# A nanobody against a Pseudonocardiaceae tail assembly chaperone

The starting design was a nanobody of 121 residues, modelled against a tail assembly chaperone from Pseudonocardiaceae, or possibly one domain of that protein. The structures and binding effects described here are all computational predictions, with no experimental measurements behind them.

Target sequence: MARLDKSALLKRQRADKTAEVDLGEGTVTVRGLTRGEVTQARAAARGGGREVQIHAVENHFIAAGMVDPVMTAAEVAEWLENAPAGDGVAVMEAIQELSGMAEGAQKSGVPRT

Starting nanobody sequence: QVQLVESGGGLVQPGGSLRLSCAASGIISPFYTMGWYRQAPGKQRELVARSSSGGSIKYADSVKGRFTISRDNDKSTVYLQMNSLKPEDTAVYYCNIEYNLLADDDEYSSWGQGTQVTVSS

Structure prediction before any mutation:
Amino acid sequence: MARLDKSALLKRQRADKTAEVDLGEGTVTVRGLTRGEVTQARAAARGGGREVQIHAVENHFIAAGMVDPVMTAAEVAEWLENAPAGDGVAVMEAIQELSGMAEGAQKSGVPRT
Amino acid sequence: QVQLVESGGGLVQPGGSLRLSCAASGIISPFYTMGWYRQAPGKQRELVARSSSGGSIKYADSVKGRFTISRDNDKSTVYLQMNSLKPEDTAVYYCNIEYNLLADDDEYSSWGQGTQVTVSS
């Protein structure tokens, strides 16, 4: 088996893998995010109310993962506002899968009654 | 805040069936995952089944082949069909919703009050 050395490990700027997502009228190309990029997208949850925070994280996450076309978070927000909800879901889930983001175990305790 | 309304629990004999329902209201993003967890007395809460809004599904090994999760996105409702029930399935079953990117953050998840499922002869 080939062994990765320190130099090879350090050269990586972002995830190598991409995928095409079929949106019916055409495709877009996405990639996975690095840990740093996920952290930055989650940091967008600052300010505003809960809805603004959730949408900001989603828009930044998708924008970071878009390879073709390249989009800003603001452009993603505009796109998702008017697109079929299934288009955004397909793109988001492809980026998450390429990022190796496993579905989480439960994080909270027993629900209150 | 998302509100969850559960129904369908009860008492059944071994080998019986139940169907749980969980309806959500107040969802503000299409990027969510809904599912079912259960907790038996003296045990930790465990995942039973979950389904993302994009259709990804995961089951606990102990329920594969016996339980089926399904969803009606138009009604924001998730169902758990439980067949071939065993005494070890006895637990309080909780519905959960999380926004996908914030699944690790309790502030962005919601739980139902739980519904009791008891499998006893």

Residues are numbered sequentially along each chain, without an antibody numbering scheme. Both chains have an arginine at position 50.

The nanobody sat across a helical surface of the target. In CDR1, Ile28 lay against target Glu51 and Ile54, Ser29 hydrogen-bonded to Glu58, and Phe31 nestled among Glu58, Ile62, Leu80, Gly88, Val89 and Met92. CDR2 made polar contacts with target Glu93 and Glu103. In CDR3, Leu101 rested on target Val57, Glu58, Phe61, Met92 and Gln96, while Tyr99, Leu102 and Tyr108 gathered around Ile54. The framework touched Pro111 in the target's C-terminal loop. Each variant was made from, and compared with, the working design, which at first was this starting sequence.

1. R50L, in CDR2, left predicted binding about the same, and the working design was retained. The nanobody's Arg50 had formed a salt bridge and a backbone hydrogen bond with target Glu103. Leucine could make neither and leaned on Gly104 instead. The polar link to this loop therefore seemed to be replaceable.

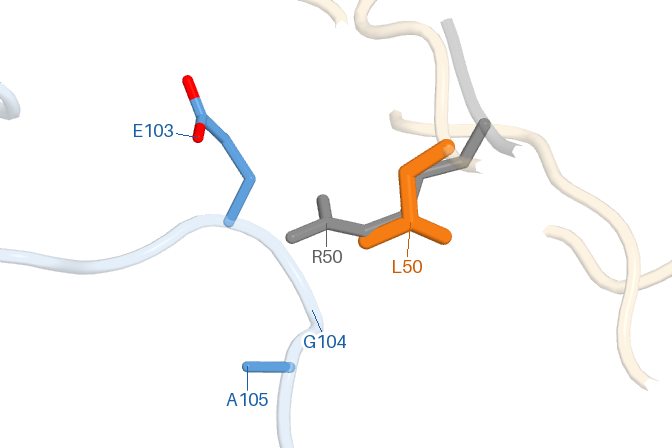
R50L beside target Glu103, Gly104 and Ala105, with the old side chain in gray, the new one in orange and target residues in blue. Throughout, dashed lines are the polar contacts of just the one model drawn; the discussion ignores those that don't recur across predictions.

2. R50H/S56H/D104N made no appreciable difference to predicted binding and was not adopted. His50 had no lasting contact in place of the bonds to target Glu103, and neutral Asn104 gave up the salt bridge that aspartate had made with target Arg42. His56 gained a hydrogen bond to target Glu93 as the nanobody's Ser52 lost its own. These changes may have offset one another, or each may have mattered little.

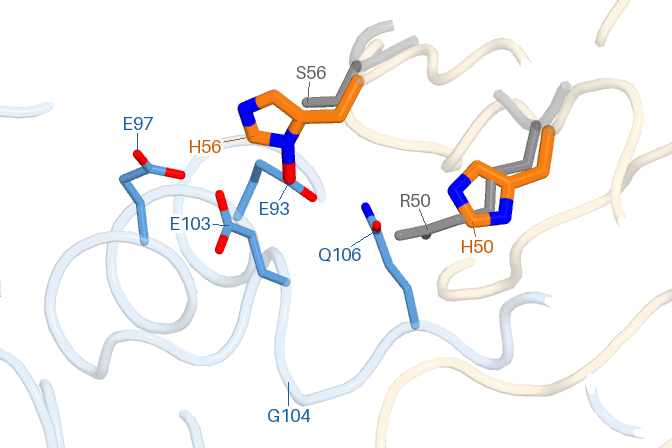
R50H and S56H, shown with target Glu93, Glu97 and Glu103.

3. S29R, in CDR1, was predicted to weaken binding and was discarded. Serine had hydrogen-bonded to target Glu58, but the variant could not be placed reliably on the target. Although arginine complements glutamate in charge, its long side chain may not have fitted where a small hydroxyl had sufficed.

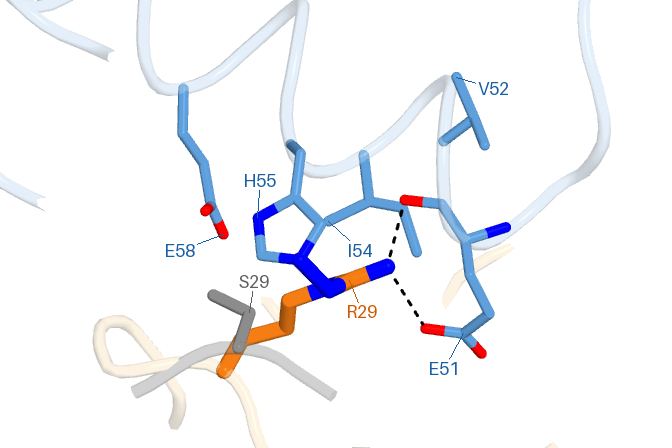
S29R near target Ile54, His55 and Glu58.

4. With S29N/L101N, predicted binding was weaker, so neither swap was kept. No dependable pose emerged. Asn29 replaced the serine bonded to target Glu58, and Asn101 put a polar amide where CDR3's leucine had covered target Val57, Phe61 and Met92. Losing that hydrophobic cover was a plausible cause, but the two effects could not be separated.

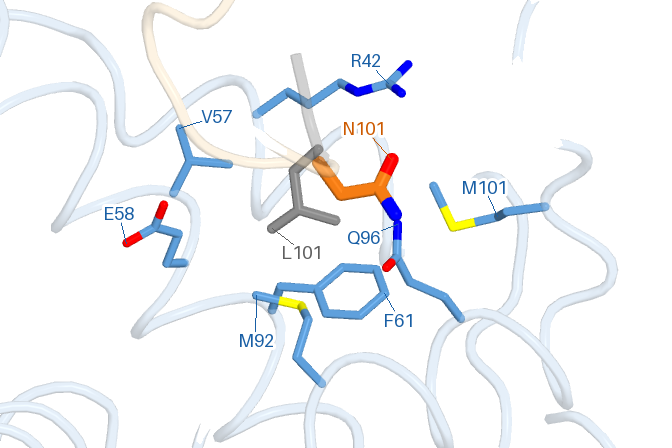
L101N laid onto the earlier design's pose, with target Val57, Glu58, Phe61 and Met92.

5. R50L/G54L, both in CDR2, was predicted to bind about as well as the working design, which stayed in place. Leu50 exchanged arginine's bonds to target Glu103 for contact with Gln106. Leu54 lay against target Glu93 and Gln96, where glycine had offered a backbone hydrogen bond to Glu93. The nanobody shifted, gaining contacts along the target's C-terminal loop while its Phe31 drew away from target Leu80 and Gly88, apparently an even trade.

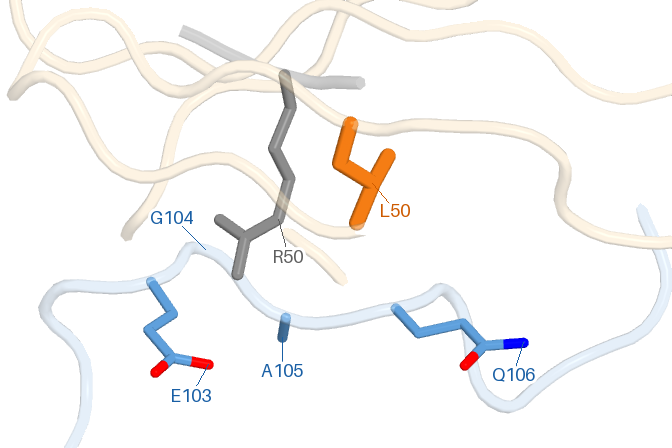
R50L with target Glu103, Gly104, Ala105 and Gln106.

6. L102F/Y108F, both in CDR3, was predicted to strengthen binding greatly and became the working design. Leu102 had reached only target Ile54, whereas the broader phenylalanine also covered Val57. Phe108 stayed against target Arg50 and Ile54 but lacked the hydroxyl that had bonded to Gln53. Fuller coverage of the helix's hydrophobic face was a reasonable explanation, although the swaps were not tested singly.

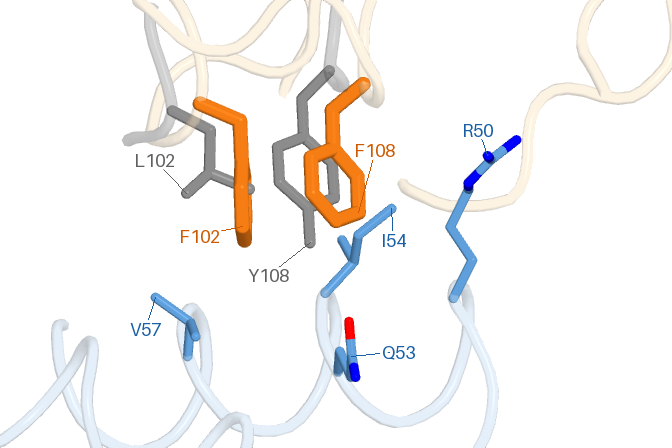
L102F and Y108F against target Arg50, Gln53, Ile54 and Val57.

7. F31E made predicted binding much weaker and was rejected. The CDR1 ring had occupied a largely nonpolar site that included target Ile62, Leu80, Val89 and Met92, and without it the model settled on no trustworthy arrangement. Glutamate probably removed a hydrophobic anchor while also bringing negative charge close to target Glu58.

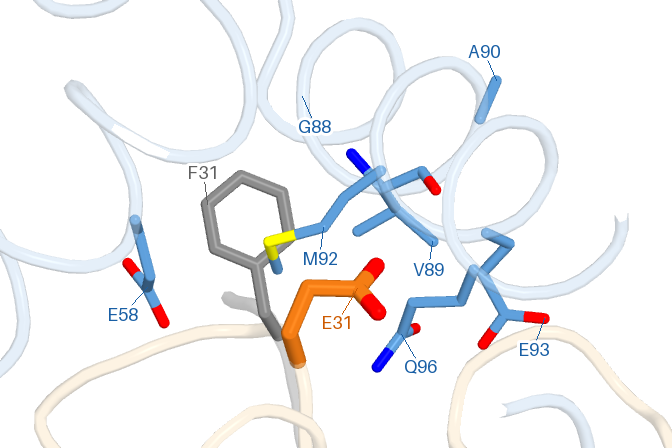
F31E among target Glu58, Val89, Met92 and Glu93.

8. I28E, in CDR1, gave stronger predicted binding and was carried forward. Like isoleucine in the working design, glutamate lay against target Arg50, Glu51 and Ile54 and made a backbone hydrogen bond to His55. Its carboxylate added a salt bridge to target Arg50, the likely source of the gain. Contacts elsewhere also rearranged: framework Tyr37 and Trp111 met target Lys107, and the nanobody's own Arg50 moved from target Glu103 to the backbone of Ala105.

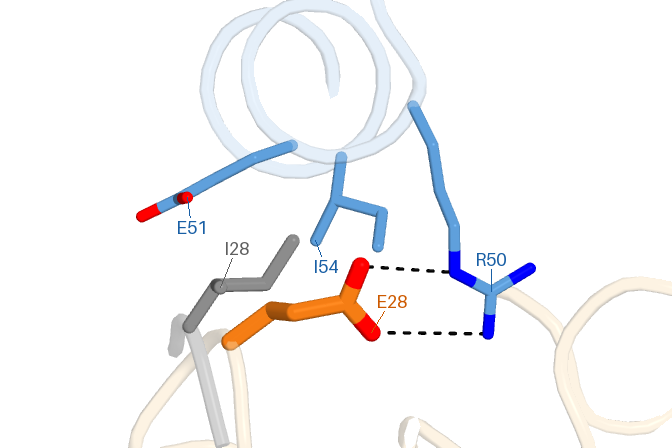
I28E beside target Arg50, Glu51 and Ile54.

9. E28Y was predicted to weaken binding sharply, and Glu28 was retained. Tyrosine preserved the contacts with target Glu51, Ile54 and His55 but lost Arg50, salt bridge included. The pose also shifted, breaking the hydrogen bond from the nanobody's Asn100 to target Gln96. Both the missing charge and the bulk of the ring may have contributed.

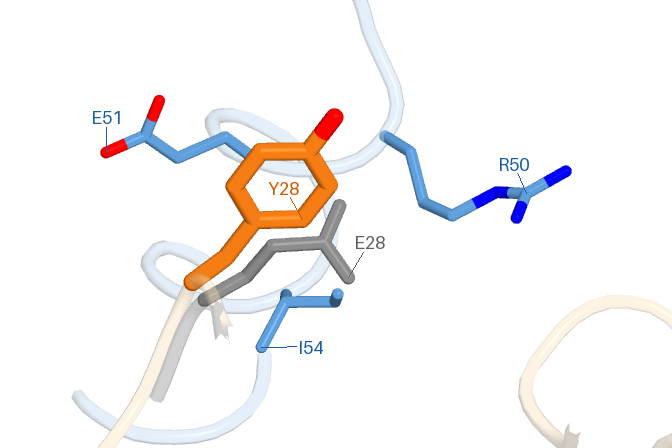
E28Y with target Arg50, Glu51 and Ile54.

10. For E28I/S52T/N100D, predicted binding was weaker, and the variant was set aside. Returning to isoleucine removed the salt bridge to target Arg50. Thr52 only grazed target Glu93, to which serine had been hydrogen-bonded, and Asp100 largely lost asparagine's hold on target Gln96. The result agreed with the earlier preference for Glu28, though any of the swaps could have shared in the decline.

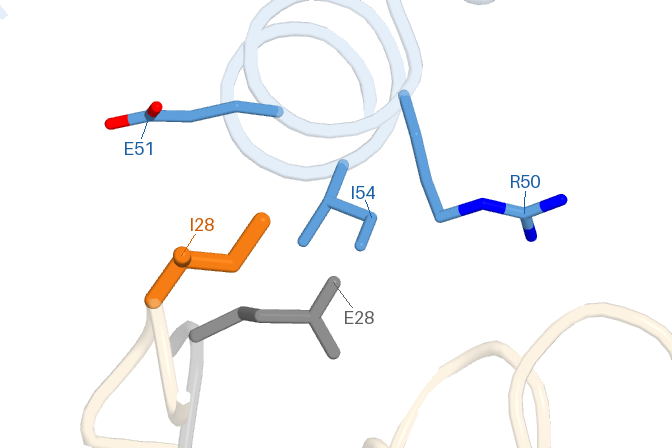
E28I next to target Arg50, Glu51 and Ile54.

11. Y99W/F102Y/D106V, all in CDR3, led to far weaker predicted binding and was dropped. Trp99 touched target Ile54 just as tyrosine had. Tyr102 kept target Val57 but lost Ile54, and Val106 abolished aspartate's salt bridge to target Lys107. The nanobody's Phe31 also slipped away from target Ile62. Larger aromatics may have disturbed the fit around the helix, but no single swap could be blamed.

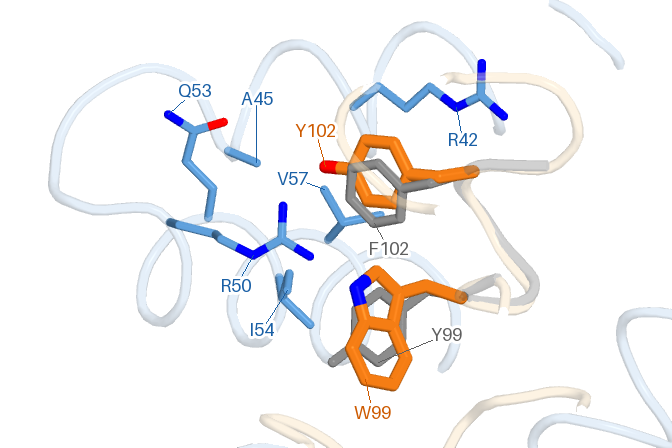
F102Y and Y99W near target Gln53, Ile54 and Val57.

12. E28W/F102M was predicted to weaken binding substantially, leaving the working design unchanged. Trp28 touched target Arg50 and Glu51 but lost Ile54 and could not form glutamate's salt bridge. Met102 still reached target Ile54 and Val57, as phenylalanine had. The outcome resembled that of E28Y, suggesting that a large neutral ring suited position 28 poorly, while the methionine's share remained unknown.

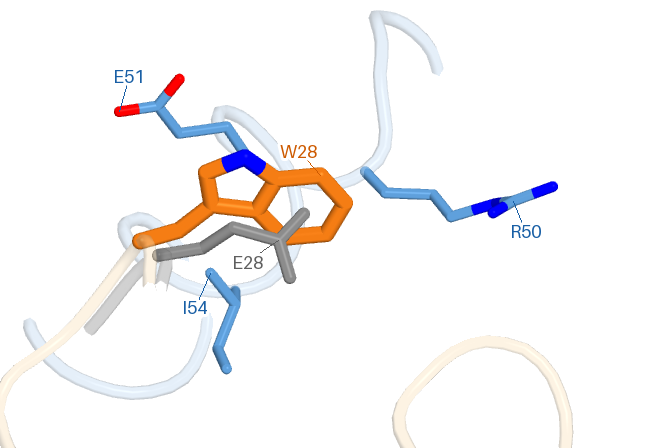
E28W against target Arg50, Glu51 and Ile54.

13. Predicted binding was much weaker with F102L/S109D, and these CDR3 swaps were not kept. Leu102 held target Ile54 but no longer reached Val57. Asp109 replaced serine's hydrogen bond to target Lys107 with a salt bridge, so adding a charge pair was no guarantee of improvement. The decline supported a role for the phenylalanine ring, although a cost from aspartate could not be excluded.

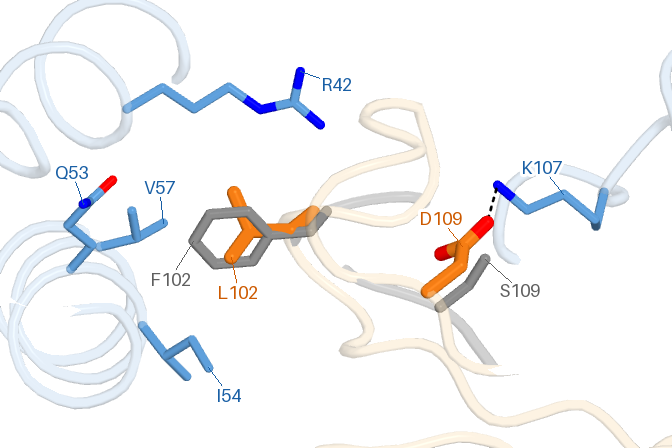
F102L and S109D, with target Ile54, Val57 and Lys107.

14. F108E was predicted to weaken binding severely and was rejected. Phenylalanine had lain across target Arg50 and Ile54, whereas the glutamate variant yielded no well-defined complex. This position probably needed a broad surface to cover Ile54 and the aliphatic part of target Arg50, which an opposite charge could not replace.

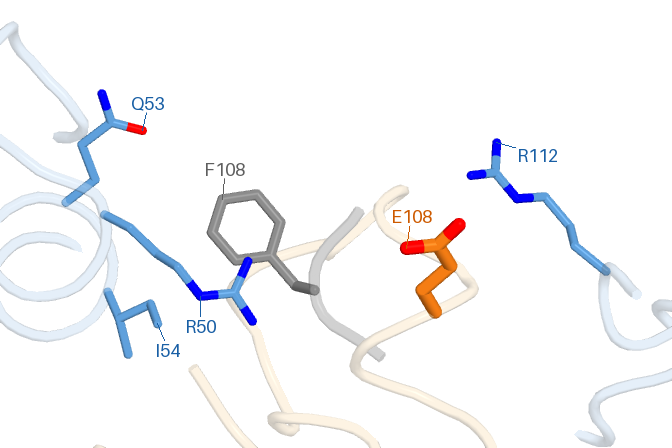
F108E superimposed on the earlier design's pose, with target Arg50, Gln53 and Ile54.

15. A103Y/F108Y, in CDR3, left predicted binding essentially unchanged and was not taken up. Ala103 had only brushed the target's C-terminal loop, and tyrosine found no consistent partner. Tyr108 kept the ring contacts with target Arg50 and Ile54 and restored the hydrogen bond to Gln53. Either ring thus appeared acceptable at position 108, pointing indirectly to Phe102 as the main contributor in variant 6.

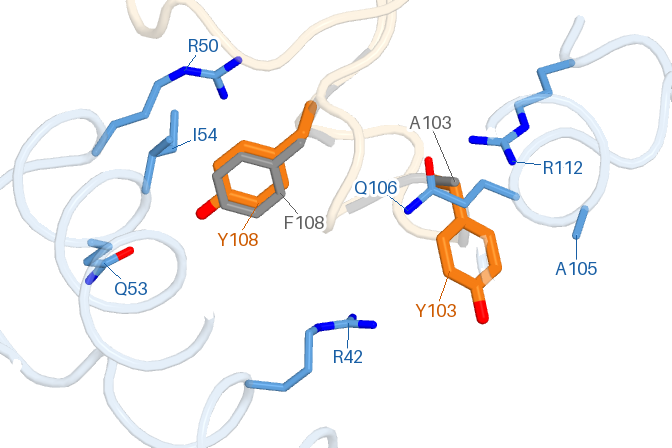
F108Y and A103Y, shown with target Arg50, Gln53, Ile54 and Ala105.

16. S52H/F102I/E107Q gave far weaker predicted binding and was discarded. His52 lay against target Glu103, giving up serine's hydrogen bond to Glu93, and the nanobody's Gly54 lost its bond to Glu93 too. Gln107 preserved glutamate's backbone hydrogen bond to target Arg50, and Ile102 still touched target Ile54 and Val57. A loosened CDR2 or the different shape of isoleucine may have been responsible, but the contacts did not settle which.

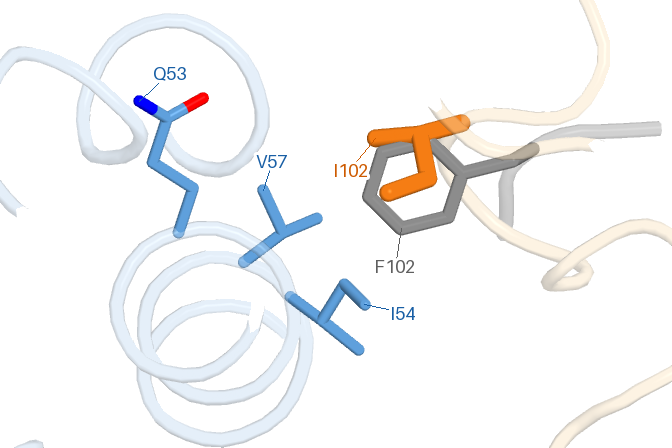
F102I beside target Gln53, Ile54 and Val57.

17. S52T/S56R/F108Y was predicted to strengthen binding and became the working design. Thr52 kept serine's hydrogen bond to target Glu93 and added side-chain packing. Ser56 had scarcely reached Glu93, but arginine formed salt bridges with both target Glu93 and Glu97. Tyr108 covered target Arg50 and Ile54 as phenylalanine had, this time without a bond to Gln53. Matching the acidic helix with a long cation was a plausible source of the gain, though no swap was isolated.

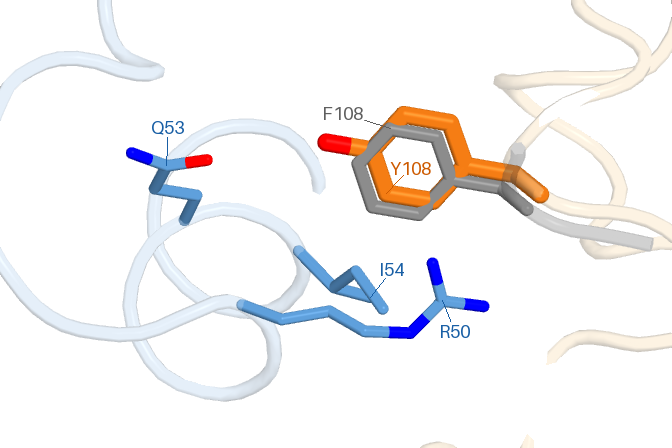
F108Y with target Arg50, Gln53 and Ile54.

Variant 17 was the best design overall, with a confidently modelled interface and far stronger predicted binding than the start. It carried I28E/S52T/S56R/L102F, position 108 having returned to its original tyrosine.

Final nanobody sequence: QVQLVESGGGLVQPGGSLRLSCAASGIESPFYTMGWYRQAPGKQRELVARSTSGGRIKYADSVKGRFTISRDNDKSTVYLQMNSLKPEDTAVYYCNIEYNLFADDDEYSSWGQGTQVTVSS

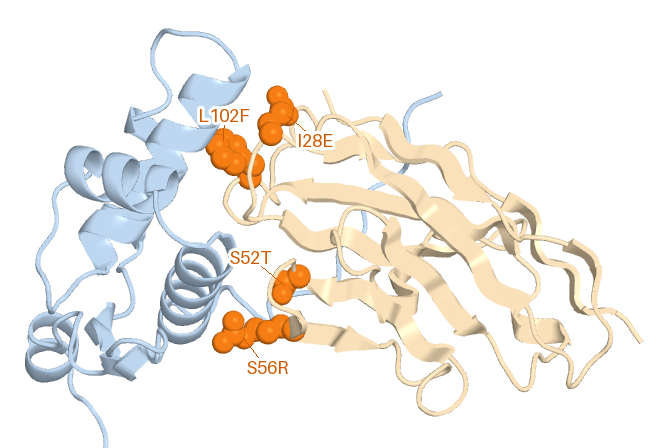
The whole final complex, with the target in pale blue, the nanobody in pale orange and the side chains that differ from the start as orange spheres.

The predictions favored a binder with a hydrophobic center fitted to the target's helices. Phe31 occupied the site around target Ile62, Leu80, Val89 and Met92, and Leu101 covered target Val57, Phe61 and Met92. Phenylalanine was the favored residue at position 102, spanning target Ile54 and Val57. Every variant that replaced it fared much worse, although each carried other swaps. Position 108 accepted phenylalanine or tyrosine over target Arg50 and Ile54.

Around that center, the predictions favored well-placed polar side chains: glutamate at 28 for target Arg50, a small serine at 29 for Glu58, and serine or threonine at 52 for Glu93. Arginine at 56, facing target Glu93 and Glu97, was favored as part of a combination, while the nanobody's position 50 tolerated change. The predictions argued against glutamate in place of the rings at 31 or 108, bulky aromatics at 28, arginine at 29 and, less certainly, a polar residue at 101.